Client: Which surface does this nanobody cover?

Consultant: Mostly a hydrophobic sheet face, with a neighbouring helix and loops, on a Terrabacteria protein containing the allosteric (dimerisation) domain of 2-isopropylmalate synthase LeuA. All structures and binding effects here are predicted, not measured.

Client: The target is: MSARLKLEDVHCTVDGLVTVARVRLSHRGRSASGTASARTTEGIWRHVVAEAALSAVREIIDGNLDVTLDAVAEVGSGRHPIIVVTMAMGRGRNEVFLSGTASLQGDRVAAVAKAVLHGLNRWVEPFLAIAASSSSVGPRPSGPLPRIRSN

The starting nanobody, numbered sequentially, is: QVQLQESGGGLVQAGGSLRLSCAASGRTGRIFLMGWFRQAPGKEREFVATVIMSDGETVYADFVKGRFTLSRDNAKNMVYLQMNSLKPEDTAVYYCGAYVKPKGRTFDSGEPYWGQGTQVTVSS

The predicted pose of the binder on its target:
């Protein structure tokens, strides 16, 4: 639980010509948001929400997660539908395929984001540990070691 | 153009087992999900189990509760459903379904392809 990302908020709006989504995630008191948009077409909202979730994951891990969205599907009609998201992750010279799922009970927009997180949780855990330990970039070292210069 | 052929249905007593098979043929290269659904008389078709072709992960409906196991043979484009501890309420027509990625467009798939179904009847 403490190593997993928490979904705090998901918004998806249709602005006539543009579909926009925003996903907010948290981990151990840190929060980050991701956004995505696309020209409004029928059904595009699932893709846009999934992309926003990927964006939010990249922001909260402060890292280089090379993941792209592959497909989104609603599986099952009537009883017990689910969302399935498939993704491809770069790993050296190779590609690893991932999937995530979530129940479509209740908030359908949140279900898409949850499916993305379900597929990524174990892969992001190492980055979450690193991000937490480096989240408070404090005083600069005074020694000969290299340091980040701001201003 | 995907064709699906189910087999393995039949009549069994409660507590018994059956193994369903589904063979996919045609343009199978863009199938990304393949699995099993069921429909009892007078009810809507419901999800049972599916396999995600890209990573081999399986997903089960809650009512399965470990009684059914989905497996596949990639070389033959086959999926199987091992059904154990069968109950009378499992009586239904079981359909194989395959979800196909649209060519060159969206990540959002359309309606699945369906087989013709195979009857499973569980007597008390």
């Amino acid at each position: 639980m403490s190593a997993r990302l928490k979904l705090e908020d998901v918004h998806c709006t249709v602005d006539g010509l543009v579909t926009v989504a925003r996903v907010r995630l948290s981990h151990r008191g840190r929060s980050a948001s991701g956004t995505a948009s696309a020209r409004t077409t029928e059904g595009i909202w699932r893709h846009v929400v999934a992309e926003a979730a990927l964006s939010a994951v990249r922001e909260i891990i402060d890292g280089n997660l090379d993941v792209t969205l592959d497909a989104v599907a609603e599986v099952g009609s009537g009883r017990h539908p689910i969302i399935v998201v498939t993704m491809a992750m770069g790993r050296g010279r190779n590609e690893v395929f991932l999937s995530g799922t979530a129940s479509l009970q209740g908030d359908r927009v949140a279900a898409v984001a949850k499916a993305v997180l379900h597929g990524l949780n174990r892969w992001v855990e190492p980055f979450l540990a690193i991000a937490a330990s480096s989240s408070s970039v404090g005083p600069r070292p005074s020694g000969p070691l290299p340091r980040i210069r701001s201003n | 153009q995907v064709q699906l052929q189910e087999s393995g249905g039949g009549l069994v007593q409660a507590g018994g087992s059956l193994r369903l098979s589904c063979a996919a043929s045609g343009r199978t290269g863009r199938i990304f999900l393949m699995g099993w659904f069921r429909q009892a008389p007078g009810k809507e078709r419901e999800f049972v189990a599916t396999v995600i072709m890209s990573d081999g992960e399986t997903v089960y409906a809650d009512f399965v509760k470990g009684r059914f196991t989905l497996s596949r043979d990639n070389a033959k484009n086959m999926v199987y459903l091992q059904m154990n501890s069968l109950k009378p309420e499992d009586t239904a027509v079981y359909y194989c379904g395959a979800y196909v990625k649209p060519k060159g467009r969206t990540f959002d798939s359309g309606e699945p392809y369906w087989g013709q179904g195979t009857q499973v009847t569980v007597s008390s």

What do S54A and S109E do? Binder Ser54 touches target Phe97, while Ser109 grazes Val72 and Ala73.

Consultant: Predicted binding is essentially unchanged, so the start remains the running best. Ala54 adds target Thr86 and Glu109 forms a salt bridge with Arg46, without evident net benefit.

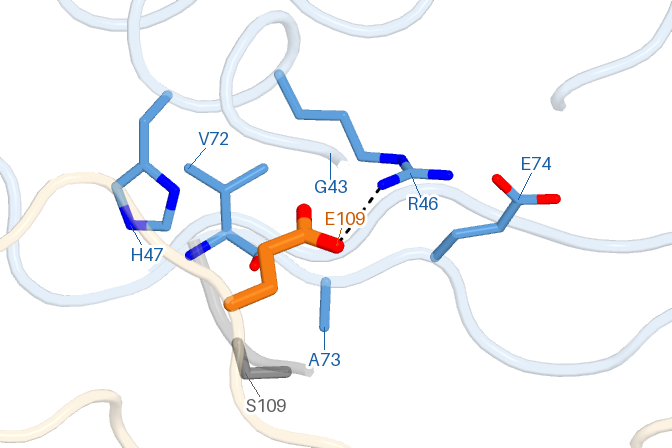
S109E near target Arg46, with the old side chain gray, the new orange and target residues blue. Dashes in these pictures mark polar contacts in a single prediction; the text follows the consensus of the predictions, so the two can differ.

Client: And I52Y, V59T and F107E? Ile52 contacts target Val84 and Ser99; Val59, Ile82 and Thr101; Phe107, His47, Asp70 and Ala71.

Consultant: The modelled interface deteriorates sharply. No reliable pose emerges; crowding on the sheet or charge repulsion near Asp70 might contribute.

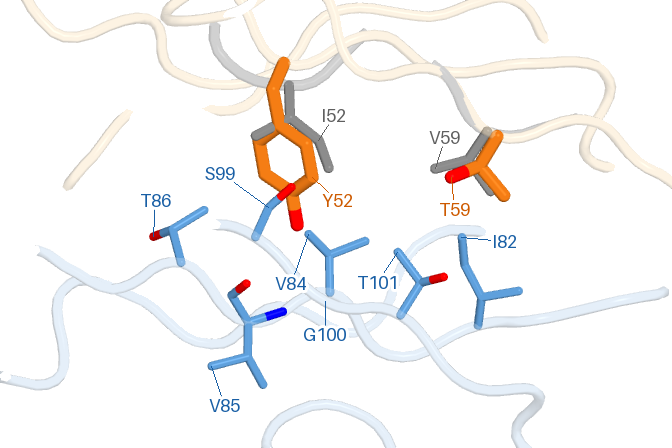
I52Y and V59T overlaid on the earlier pose, near target Ile82 and Val84.

Client: What about L33G, Y99R and F107W? Leu33 touches target Val84, Tyr99 lies against Val75 and hydrogen-bonds to Gly76's backbone, and Phe107 meets His47.

Consultant: This mutant is expected to be a much weaker binder. Its placement is uncertain, but glycine and arginine plausibly sacrifice hydrophobic packing.

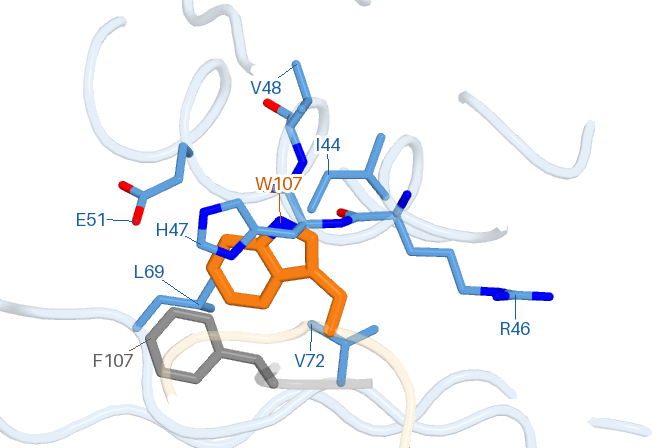
F107W overlaid on the earlier pose, near target Ile44 and His47.

Client: Suppose those Val84 and Val75 partners change through L33N and Y99W?

Consultant: Predicted binding is greatly reduced. With no dependable pose, I can only suspect that polar asparagine and bulky tryptophan suit these valines poorly.

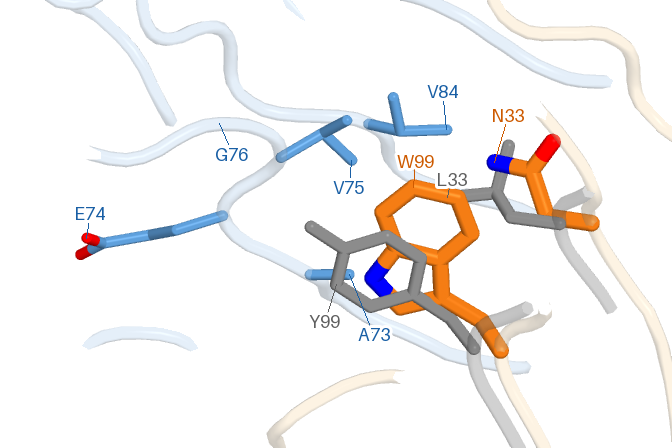
L33N and Y99W overlaid on the earlier pose, near target Val75 and Val84.

Client: How about P102Q, G104Y and D108N? Only Asp108 has a steady partner, through a salt bridge to target Arg46.

Consultant: The modelled interface improves, making this the running best. Asn108 touches target Ala71, hydrogen-bonds to Asp70's backbone and pairs backbones with Val72. A neutral amide may approach this acidic spot more easily, though the other changes, still without steady contacts, could contribute.

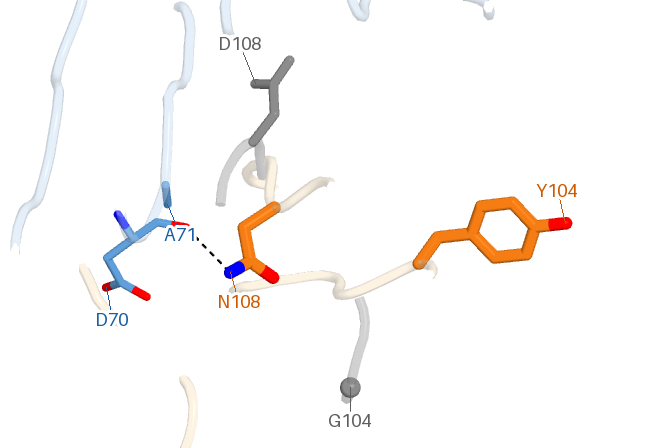
D108N and G104Y, shown with target Asp70 and Ala71.

Client: Then S54Y, T106S and F107Q? Ser54 meets target Phe97, Thr106 has no stable partner, and Phe107 now rests against Ile44 and His47.

Consultant: That mutant is inferior by the score. Tyr54 adds target Asp70 and Thr86, and Ser106 reaches Ile44, but Gln107 disengages, and binder Asp55 and Asn108 lose bonds to the target backbone. Those losses probably outweigh the gains.

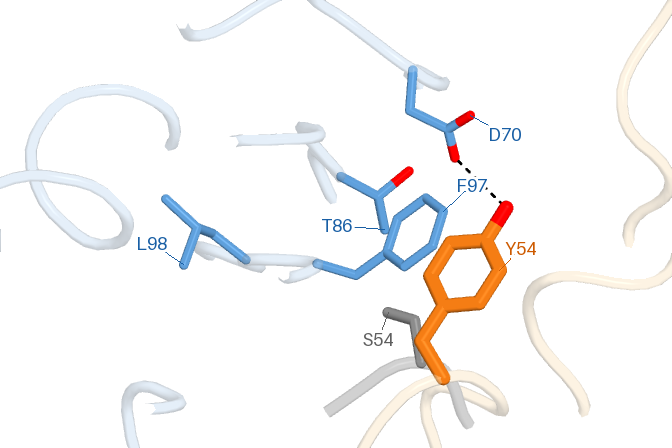
S54Y among target Asp70, Thr86 and Phe97.

Client: What of S54A, T58I and F107Y? Ser54 and Phe107 have those same partners, and Thr58 has no steady one.

Consultant: Predicted binding is improved, and all three carry forward. Ala54 touches target Thr86, Ile58 stays unengaged, and Tyr107 keeps Ile44 and His47 while adding Glu51 and Leu69. Broader aromatic packing may help, but its effect is not isolated.

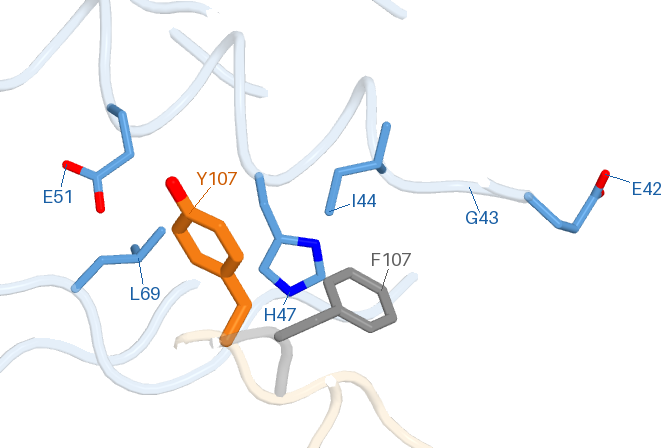
F107Y beside target Ile44, His47, Glu51 and Leu69.

Client: And I52K, A54S and D55Y? Ile52 covers target Val84 and Ser99, Ala54 meets Thr86, and Asp55 touches Leu98 and hydrogen-bonds to Ser99's side chain and backbone.

Consultant: A far weaker binder is expected. The pose is unresolved; burying lysine's charge and removing aspartate's hydrogen bonds are plausible costs.

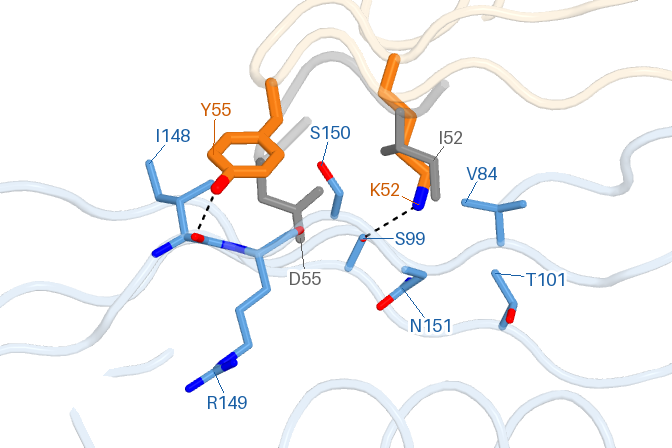
D55Y and I52K with target Val84 and Ser99.

Client: What happens with G56H and Y99W? Gly56 lacks lasting contacts, while Tyr99 holds target Val75 and Gly76.

Consultant: The modelled interface deteriorates. The pose shifts, His56 finds no partner, and Trp99 keeps Val75 but loses the Gly76 hydrogen bond, suggesting that an aromatic ring alone is insufficient.

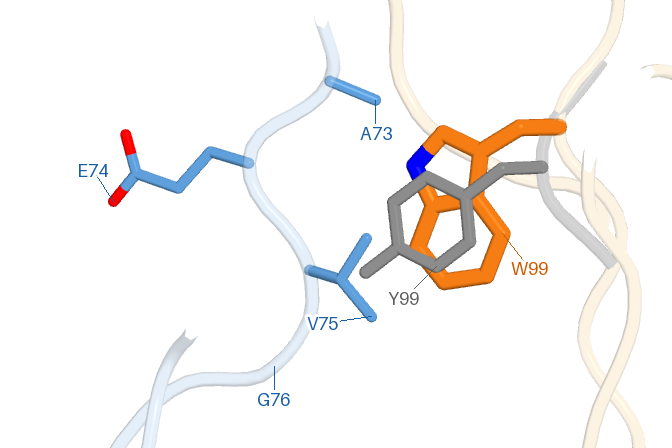
Y99W beside target Val75 and Gly76.

Client: How do T106G and G110I fare? Thr106 has no steady contact, and Gly110 only brushes target Val72 and Ala73.

Consultant: This mutant is expected to be a stronger binder and becomes the running best. Ile110 covers target Ala71 and Ala73, while binder Phe32 gains Ala71, Val84 and Thr86. Isoleucine probably fills space over the small alanines, though Gly106, itself unengaged, may help the loop adjust.

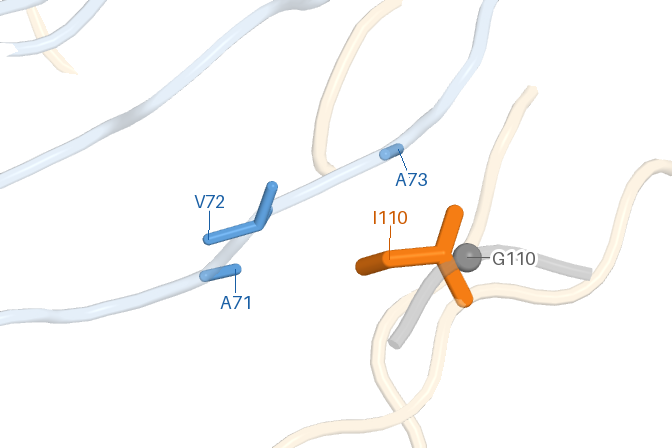
G110I near target Ala71, Val72 and Ala73.

Client: What about A54Y, D55Y and Y107S? Ala54 now touches target Thr86 and Phe97; Asp55, Leu98 and Ser99; Tyr107, Ile44, His47 and Glu42's backbone.

Consultant: Predicted binding is sharply reduced. In a shifted pose, Tyr54 loses contact, Tyr55 bonds to the Phe97 and Leu98 backbones instead of Ser99, and Ser107 leaves the helix. The new bonds apparently cannot replace the lost anchors.

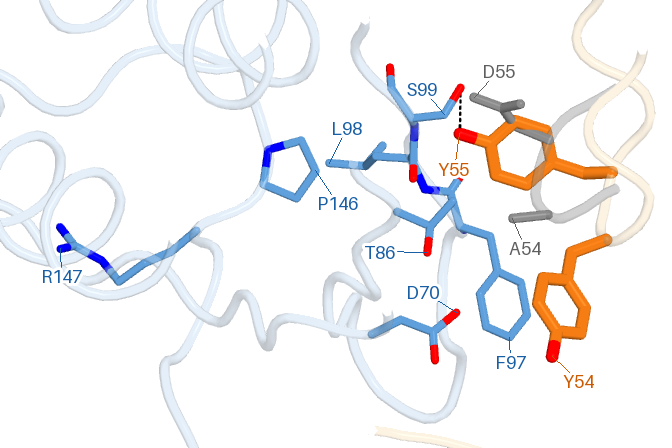
D55Y and A54Y with target Phe97, Leu98 and Ser99.

Client: And I52L, M53I and Y99W? Ile52 sits on target Val84 and Ser99, Met53 has no regular partner, and Tyr99 engages Val75 and Gly76.

Consultant: It is far inferior by the score, with no trustworthy pose. Tryptophan lacks tyrosine's hydroxyl, and leucine's different branching may compound the problem.

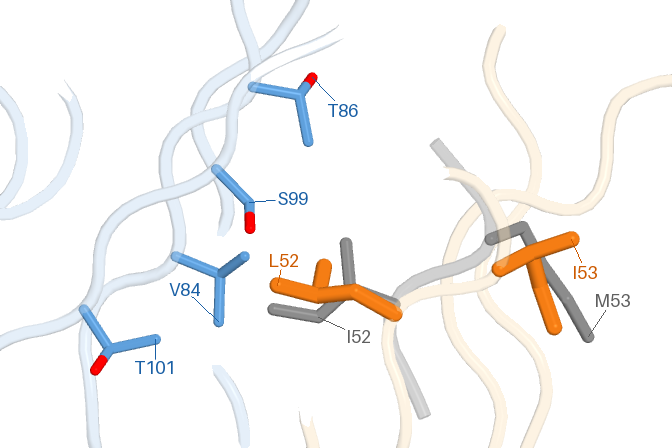
I52L and M53I with target Val84, Thr86 and Ser99.

Client: Suppose G29D, G56S and Y99R? Neither glycine makes steady contact, and Tyr99 has the same partners.

Consultant: The modelled interface deteriorates greatly. Asp29 and Ser56 stay unengaged, Arg99 merely skims target Glu74 through Gly76, and binder Arg45 loses its backbone pairing with target Ser77. Losing tyrosine's packing and hydrogen bond is the likeliest cause.

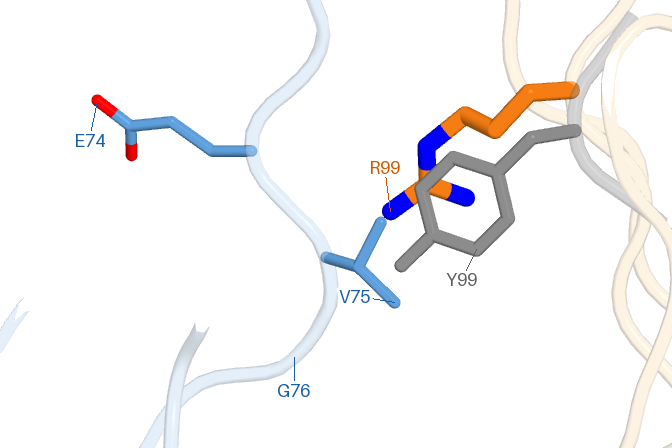
Y99R beside target Glu74, Val75 and Gly76.

Client: What do F32Y, M53D and G56Y give? Phe32 spans target Ala71, Ala73, Val84 and Thr86; the others lack stable contacts.

Consultant: Predicted binding is about unchanged, and the running best stays. Tyr32 keeps that packing and adds hydrogen bonds to Ala71, Val84 and Thr86, while Asp53 and Tyr56 remain unengaged. The bonds may only repay the cost of taking the hydroxyl out of water.

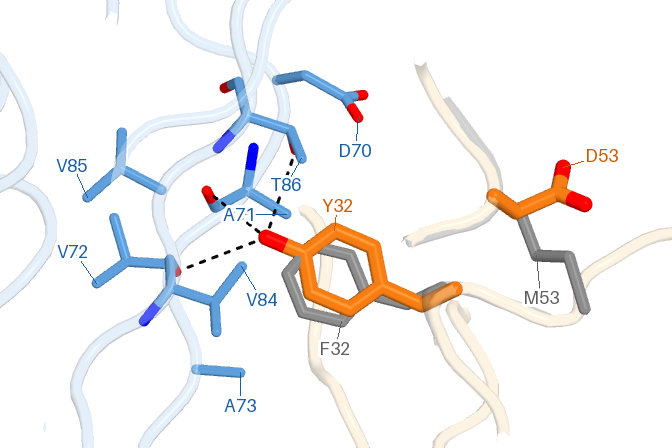
F32Y and M53D with target Ala71, Val84 and Thr86.

Client: And I52L, A54L and D55L? Ile52 meets target Val84 and Ser99; Ala54, Thr86 and Phe97; Asp55, Leu98 and Ser99.

Consultant: This is expected to be a much weaker binder. Leu52 retains only Val84, Leu54 only Phe97, and Leu55 lies along Phe97 through Ser99 without hydrogen bonds. Although binder Glu57 now bonds to Ser99, hydrophobic bulk seems a poor substitute for the original fit.

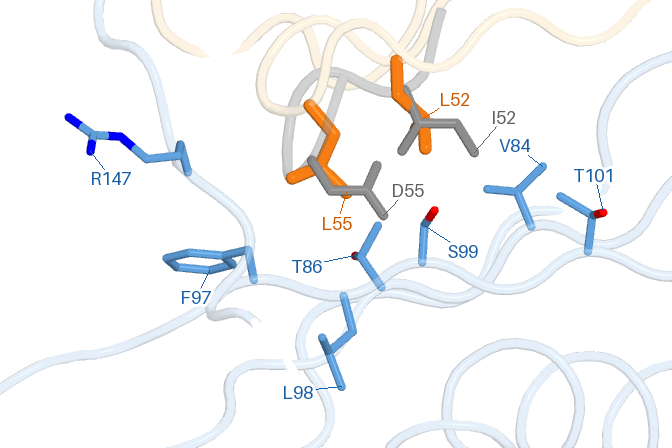
D55L and I52L near target Val84, Phe97 and Ser99.

Client: Which design is best overall?

Consultant: The one carrying S54A, T58I, P102Q, G104Y, T106G, F107Y, D108N and G110I. Its interface is confidently modelled, and predicted binding is greatly improved over the start.

Its sequence is: QVQLQESGGGLVQAGGSLRLSCAASGRTGRIFLMGWFRQAPGKEREFVATVIMADGEIVYADFVKGRFTLSRDNAKNMVYLQMNSLKPEDTAVYYCGAYVKQKYRGYNSIEPYWGQGTQVTVSS

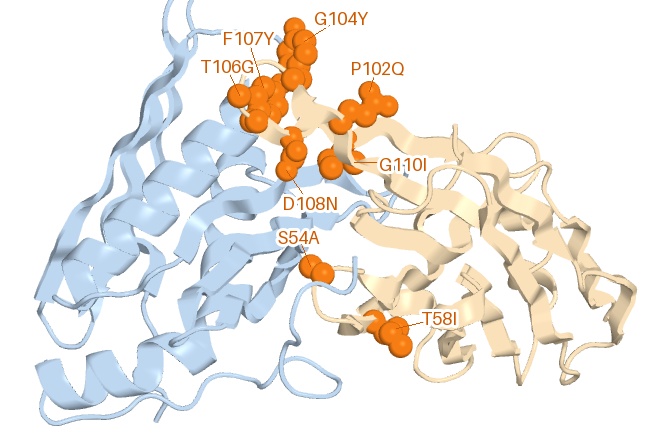
The final complex, with the target pale blue, the binder pale orange and changed side chains as orange spheres.

Client: So what does this target want from a binder?

Consultant: The predictions favor hydrophobic cover for the sheet: binder Phe32 and Ile110 over target Ala71 and Ala73, Leu33 and Phe37 on Val75, Phe47 on Ile82, and Ile52 on Val84. Around that, they favor hydrogen bonds from binder Tyr99 to target Gly76, Asp55 to Ser99 and Asn108 to Asp70, which also pairs with binder Lys101. Binder position 54 appears to suit a small residue, and 107 a tyrosine against the helix.

They disfavor replacing Ile52, Asp55 or Tyr99, stripping Leu33 of its hydrophobic side chain, or putting a nonaromatic polar residue at 107, although all this evidence comes from combined changes. An extra salt bridge or hydrogen bond does not by itself guarantee better predicted binding.